# Fitting a minibinder to a NifU-like domain

How can a small protein cover hydrophobic side chains while accommodating the charged groups around them? That is the problem posed by this largely helical site on the Spiroplasma NIF system FeS cluster assembly NifU N-terminal domain-containing protein.

Target sequence: MENKDPIFLRQIIMEHYANPTQKGLLKNPTSLYIHQASDSCIDDIHLELEIANNKITSAKFDGIGCAISTAVTDIMAVEIIDKPVAMAIKIIDNYLNMLFERKYDETMLNELIAFINVPKQPNRIKCASIGINGFLKLLQEHEKTQK

Starting 77-residue binder: GRSEEEFYRYMREGYEEFKREYPEELRGFSFDHFEFLAMQDILYENENPSVDEMFEKFEEMYRDFARLLEMMKRRRQ

Backbone model:
Amino acid sequence: MENKDPIFLRQIIMEHYANPTQKGLLKNPTSLYIHQASDSCIDDIHLELEIANNKITSAKFDGIGCAISTAVTDIMAVEIIDKPVAMAIKIIDNYLNMLFERKYDETMLNELIAFINVPKQPNRIKCASIGINGFLKLLQEHEKTQK
Amino acid sequence: GRSEEEFYRYMREGYEEFKREYPEELRGFSFDHFEFLAMQDILYENENPSVDEMFEKFEEMYRDFARLLEMMKRRRQ
């Protein structure tokens, strides 16, 4: 894939950092909500999902985050909207496999490819995963309450 | 030759220049964010670059980032 050039990856990151479409909580009483924070970075991220008929109808986040965490959380929120919960979990797991240098399907990344070189800067892995793990926790808790 | 300390000072100076020239495009954008992006270019072909290679790759990134920020500014206007 020819789109691994840092110029291209930087463009994706800056667009989602400067113009996040999924930043801003709806705060509906029926929304799934989780707060993600870490002592090891300044990220303080709040995440919301709305799920109807086992499909994600809204994915939002807000708070304080670095460019990495802001961009990746916005990209993932966009990626999982309109997906069945099981597919969203697969998308998240595939991204985390890439981030932790496990086997993954590169064709499933879409704009998440922007973070393919994060493992080369291991101190950035927390920022690249904190929001993603929040969405994953919400999806997993949803599955636990399903029949 | 040049040192890693000199390199990081040079990189910070570049970040401060961008913040002055593109305050709106870089609103809330810290040096830590800039360092992440710069190191992507620096480590892209060689994960253990010499200090001279770090300067070379950073200067390439700096020029490319300037073009990106200028494009974002024109689009905003």

All structures and binding outcomes here are computed predictions, and none comes from an experiment. Each candidate carries mutations in the binder and is compared with the incumbent, the best design so far.

## 1. Y44E/L68Y

Q: True or false: relative to the starting design, Y44E/L68Y would favor binding.

A: False; it is predicted to disfavor binding strongly. Binder E44 keeps target P6 and a backbone hydrogen bond to K120 but loses K4. Binder Y68 trades contact with target R10 for a hydrogen bond to E15. New contacts elsewhere apparently fail to compensate, and neither mutation can be blamed alone.

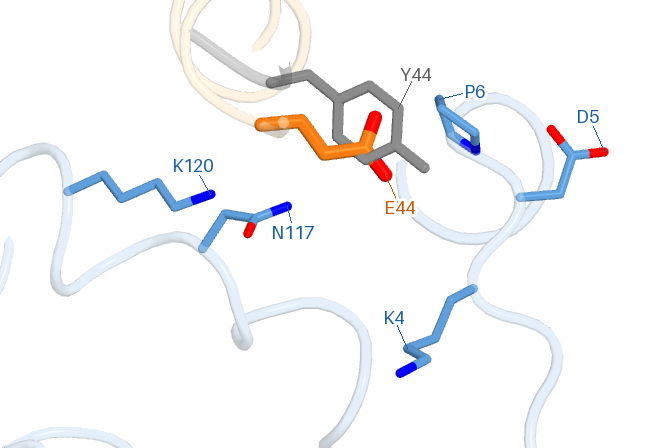
Y44E is shown with the old side chain gray, the new one orange, and target K4, D5, P6, N117 and K120 blue. Here and below, any dashes link polar atoms that lie close in one sampled model; the text follows the consensus of the predictions, so the two can differ.

## 2. F36V

Q: With F36V, is binding tightened or loosened?

A: Greatly loosened, by the look of the prediction. Binder F36, in helix 2, nestles among target I13, I68, V118, Q121 and R124. Valine may be too small to fill that space, though this candidate cannot be placed reliably enough to read its contacts.

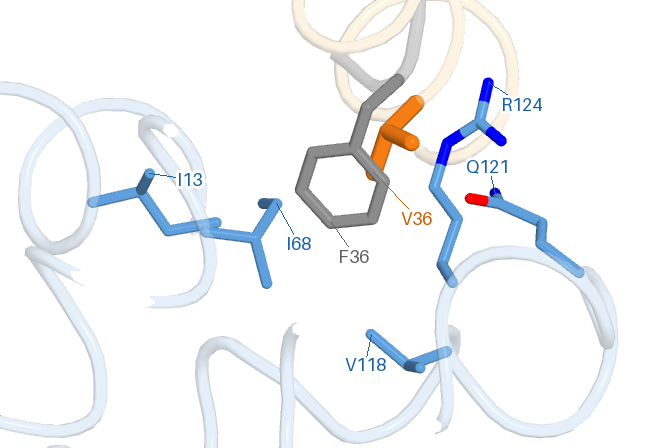
F36V is shown with target I13, I68, V118, Q121 and R124.

## 3. M61F

Q: How does M61F change predicted affinity?

A: It probably lowers it. Both side chains lie against target R10 from binder helix 3, so the contacts leave the loss unexplained.

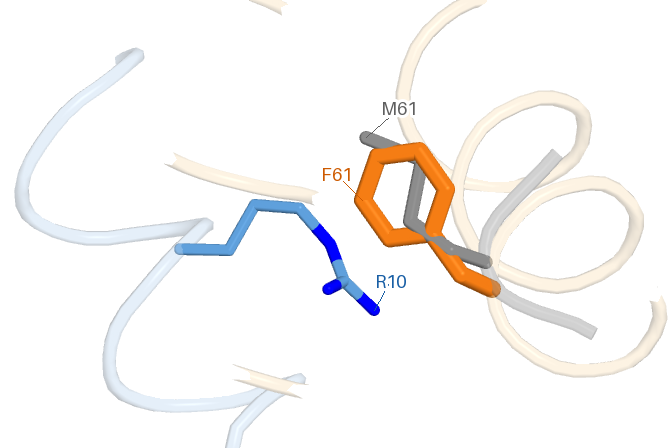
M61F is shown beside target R10.

## 4. F29H

Q: True or false: relative to the incumbent, F29H would favor binding.

A: False; modelled binding is much weaker. In the binder's loop, histidine keeps contact with target M14 and Y17, including the backbone hydrogen bond to Y17, but loses A67. A smaller, more polar ring likely suits this hydrophobic patch poorly.

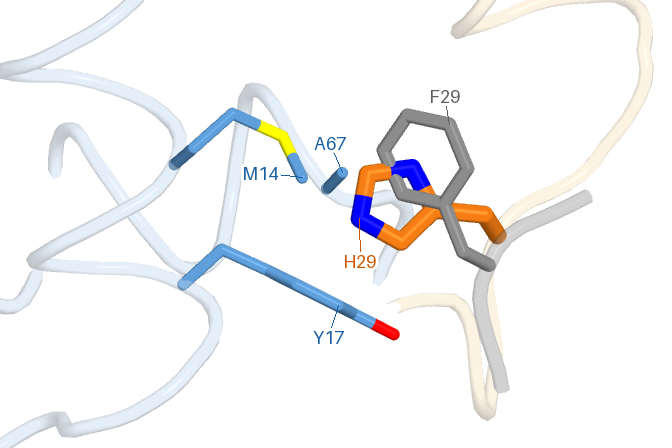
F29H is shown with target M14, Y17 and A67.

## 5. M39Y

Q: Does M39Y tighten or loosen binding?

A: It tightens predicted binding, and this candidate becomes the incumbent. Both residues touch target Q121 from binder helix 2. A ring may offer the glutamine a broader surface, but no new partner explains the gain.

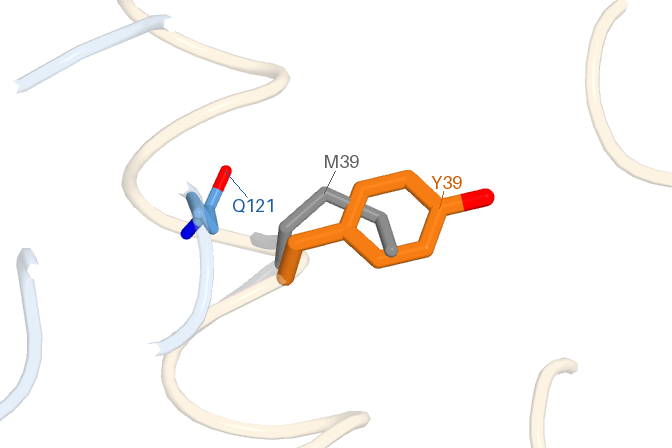
M39Y is shown beside target Q121.

## 6. E16R/Q40M

Q: How does E16R/Q40M change computed affinity?

A: It probably raises it, and both mutations are carried forward. In binder helix 2, Q40 only grazes the target, whereas methionine settles against target L9 and I13, a good hydrophobic match. Binder position 16, in helix 1, makes no lasting contact before or after. That points toward Q40M, although neither mutation is tested alone.

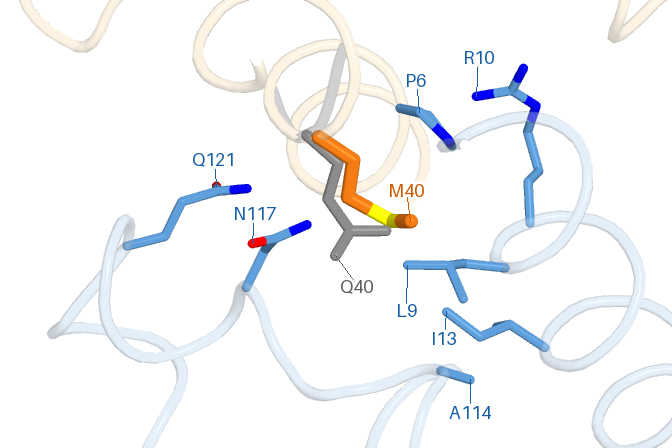
Q40M is shown with nearby target residues, including P6, L9, R10 and I13.

## 7. F29W

Q: True or false: F29W would improve on the incumbent's binding.

A: False; a large loss is predicted. Tryptophan keeps contact with target M14 and Y17 but loses A67 and the backbone hydrogen bond to Y17. Binder L37 also parts from target M14, suggesting that the larger ring crowds the site.

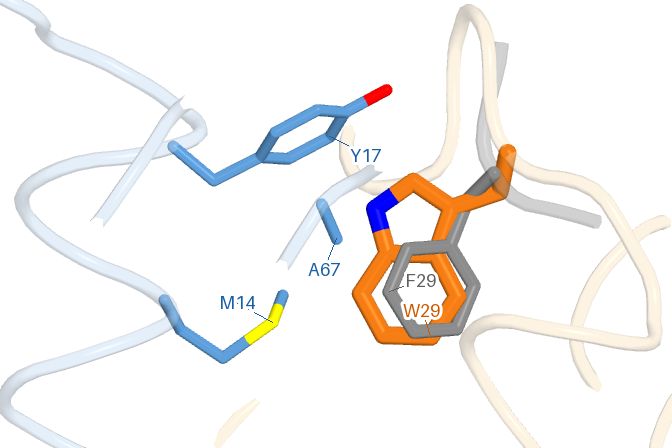
F29W is shown with target M14, Y17 and A67.

## 8. G28N/D32E

Q: With G28N/D32E, is binding tightened or loosened?

A: Sharply loosened, according to the prediction. Binder loop residue N28 preserves the backbone hydrogen bond to target Y17. In helix 2, binder E32 keeps its backbone bond to target R124 but loses the salt bridge. Binder F36 also loses target I13, while binder E47 gains a salt bridge to target K120. Either the longer acid or the loss of glycine's flexibility could be responsible.

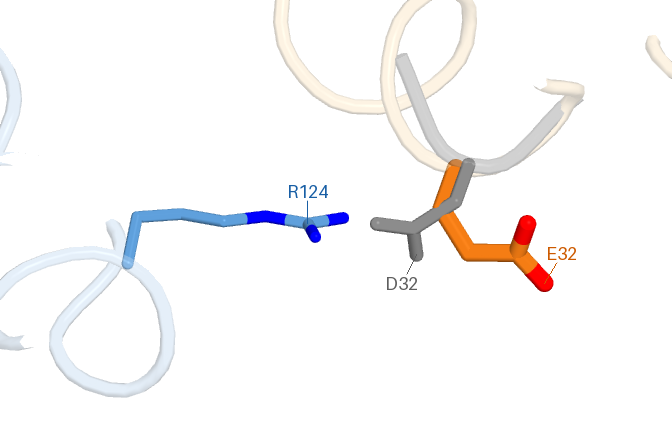
D32E is shown beside target R124.

## 9. L43Y

Q: What does L43Y do to predicted affinity?

A: It probably lowers it a great deal. Binder L43, in helix 2, rests against target K120, while tyrosine meets target Q121 instead. Leucine may better fit the hydrocarbon stretch of the lysine.

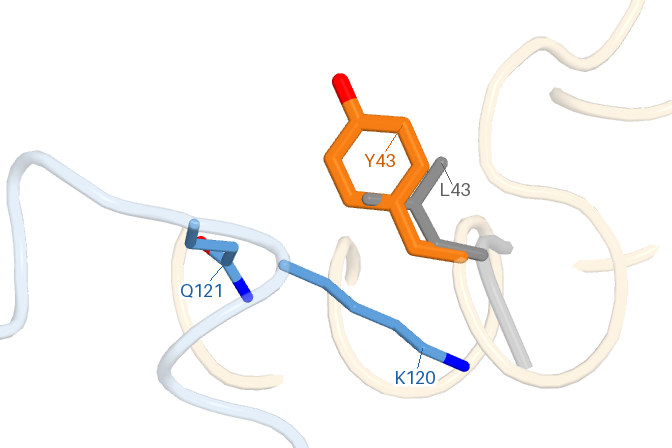
L43Y is shown with target K120 and Q121.

## 10. H33D

Q: True or false: relative to the incumbent, H33D would favor binding.

A: True; the predicted gain is large, and H33D joins the incumbent. From binder helix 2, both residues touch target C66 and A67 and hydrogen-bond to the A67 backbone, so the contacts alone do not explain the gain. One possibility is that a compact carboxylate accepts a backbone NH hydrogen bond better than histidine does.

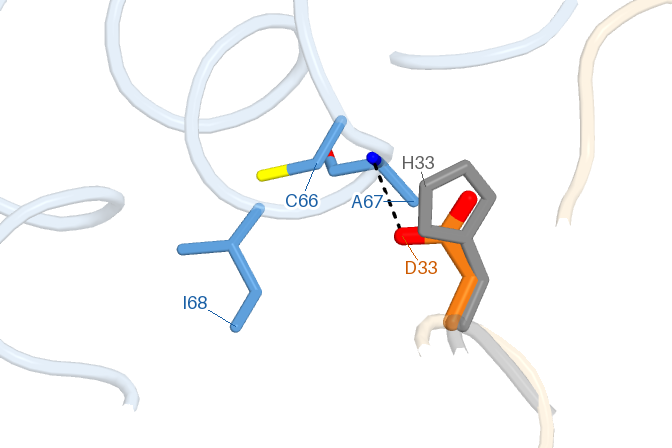
H33D is shown with target C66, A67 and I68.

## 11. F36Y

Q: With F36Y, is modelled binding tightened or loosened?

A: Seemingly neither, so the binder keeps F36. Tyrosine loses target I13 but retains the ring's other partners, and binder M40 gains target R10. The site appears to tolerate an added hydroxyl when the aromatic ring remains.

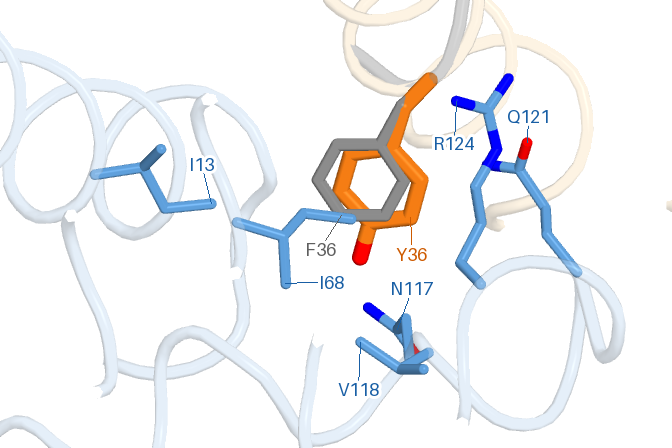
F36Y is shown with target I13, I68, N117, V118, Q121 and R124.

## 12. F36I/F65W

Q: How does F36I/F65W change expected affinity?

A: It probably lowers it steeply. Binder I36 no longer reaches target I13 or V118, while binder W65, in helix 3, retains target R10 and M14. Binder D32, L37 and M40 also shed contacts. Losing the ring at 36 is a plausible cause, given F36V, but tryptophan's bulk may contribute.

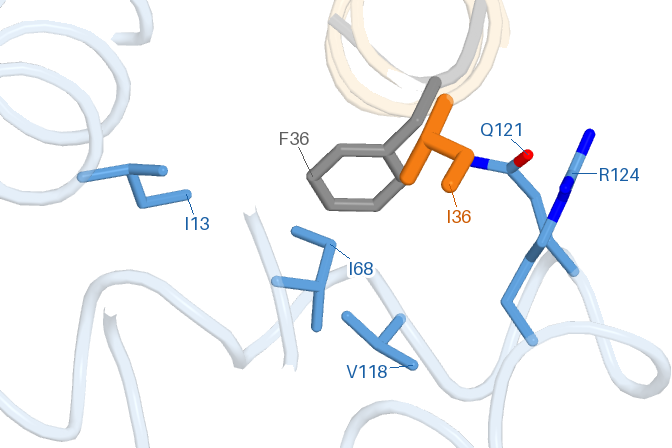
F36I is shown with target I13, I68, V118, Q121 and R124.

## 13. F29I/D41V

Q: True or false: F29I/D41V would strengthen binding over the incumbent.

A: False; computed binding is far weaker. Binder I29 loses target A67 and the backbone hydrogen bond to Y17. Binder V41, in helix 2, still touches target P6 but cannot form aspartate's salt bridge to R10, and binder D64 loses its own bridge to that arginine. Both poorer loop fit and lost charge pairing may matter.

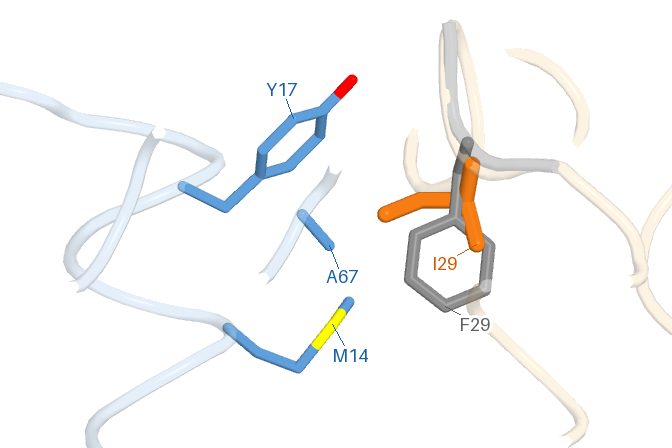
F29I is shown with target M14, Y17 and A67.

## 14. D64E

Q: Does D64E tighten or loosen predicted binding?

A: Apparently neither, and the incumbent stays. In binder helix 3, glutamate keeps contact with target I7 but gives up the salt bridge to R10, while binder M40 gains target P6 and R10. This bridge may be dispensable, or the new contacts may offset its loss.

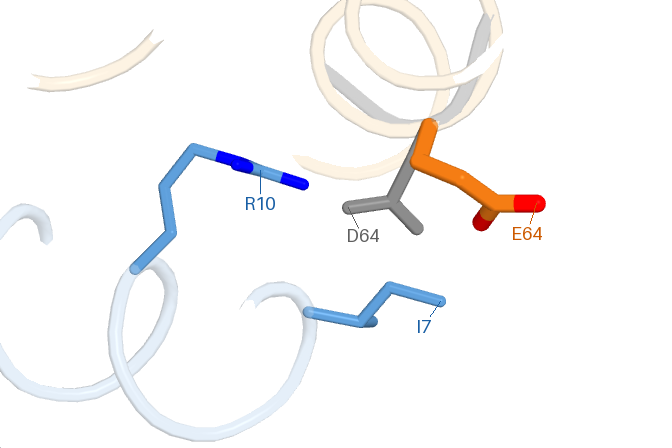
D64E is shown with target I7 and R10.

## 15. F36T

Q: How does F36T change modelled affinity?

A: It probably lowers it. Threonine adds a hydrogen bond to target R124 but loses the ring's packing against target I13, V118 and Q121. The polar bond seems insufficient to replace that buried surface.

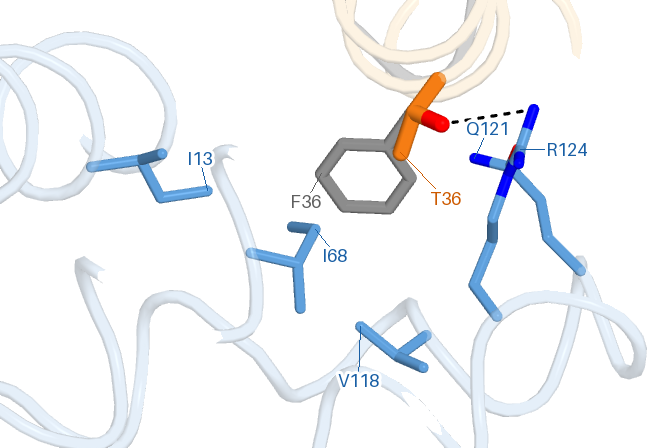
F36T is shown with target I13, I68, V118, Q121 and R124.

## 16. R27K

Q: True or false: relative to the incumbent, R27K would favor binding.

A: False; predicted binding is essentially unaffected, and the binder keeps R27. This loop position makes a backbone hydrogen bond to target Y17 with either residue, which may explain why the swap matters little.

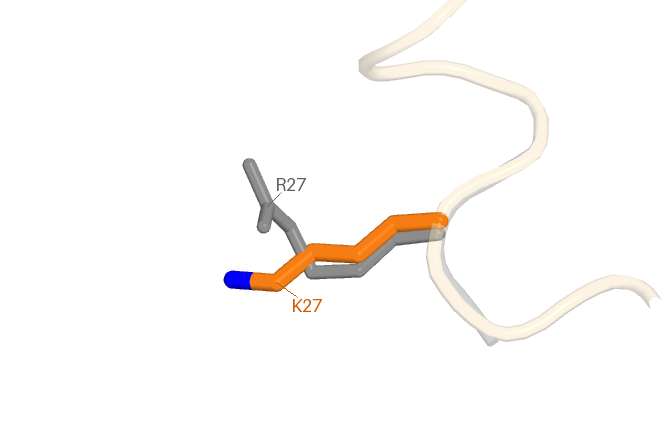
R27K is shown with no target residue near enough to draw.

## 17. D41Y/L68S

Q: With D41Y/L68S, is binding tightened or loosened?

A: Loosened considerably, going by the prediction. Binder Y41 touches target P6, I7 and R10 but replaces the R10 salt bridge with a hydrogen bond. Binder S68, in helix 3, also hydrogen-bonds to target R10, giving up leucine's packing against R10, Q11 and M14. Binder M61 and D64 lose their hold on that arginine too. Lost charge pairing and lost hydrophobic cover are both plausible causes.

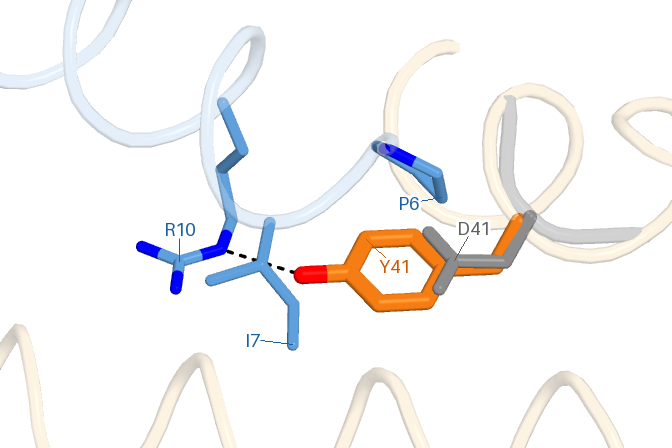
D41Y is shown with target P6, I7 and R10.

## 18. Y39M

Q: How does Y39M change predicted affinity?

A: It probably leaves it unchanged, and the binder keeps Y39. Methionine still touches target Q121, while binder M40 shifts from target I13 to P6. Tyrosine's earlier advantage may depend on its surroundings, since the incumbent has since acquired E16R/H33D/Q40M.

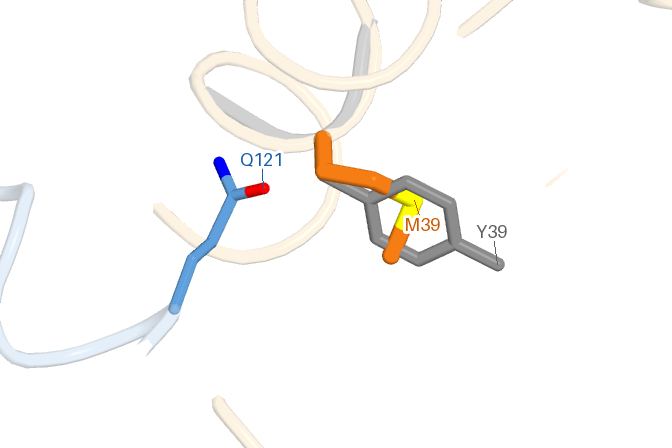
Y39M is shown beside target Q121.

## 19. Y44S

Q: True or false: Y44S would improve on the incumbent's binding.

A: False; computed binding is about the same, and the incumbent stays. Binder Y44, in helix 2, leans on target P6, whereas serine only brushes target P6 and K120. The ring seems dispensable here, hinting that the first candidate suffers from glutamate's charge or from L68Y.

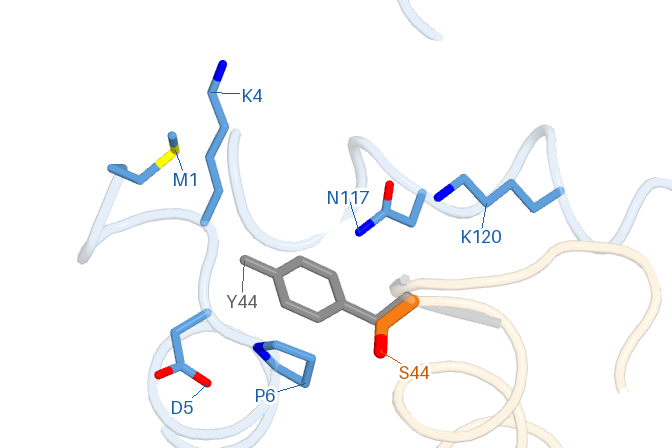
Y44S is shown with target M1, K4, D5, P6, N117 and K120.

## What this target wants from a binder

The best design is candidate 10, which carries E16R/H33D/M39Y/Q40M. It is predicted to bind far better than the start, with a confidently modelled interface.

Final sequence: GRSEEEFYRYMREGYREFKREYPEELRGFSFDDFEFLAYMDILYENENPSVDEMFEKFEEMYRDFARLLEMMKRRRQ

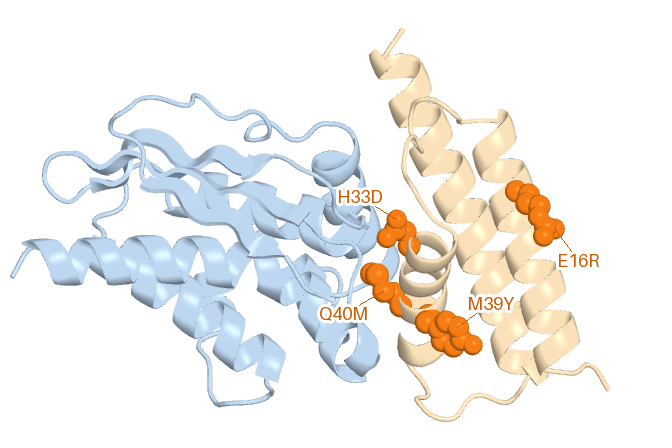
The final complex is shown with the target pale blue, the binder pale orange, and side chains that differ from the start as orange spheres.

The predictions favor two aromatic anchors on the binder. Position 29 does best with phenylalanine, against target M14, Y17 and A67; histidine and tryptophan both fare much worse. Position 36 takes phenylalanine or tyrosine, against target I68, V118, Q121 and R124; small branched residues are best avoided.

Around these anchors, the predictions favor aspartate at binder position 33, beside the target A67 backbone, which gives the largest gain from a single mutation. Methionine at binder position 40 appears to suit target L9 and I13, though its gain is shared with E16R. Binder L43 and M61 are preferred over the aromatic replacements tried.

The predictions also support keeping binder G28, D32, D41, F65 and L68, though the evidence comes only from paired mutations. Binder positions 27, 39, 44 and 64 each tolerate at least one substitution in the best design. Overall, they favor snug hydrophobic contact with short acids at the polar edges, and they disfavor trading that packing for an extra hydrogen bond.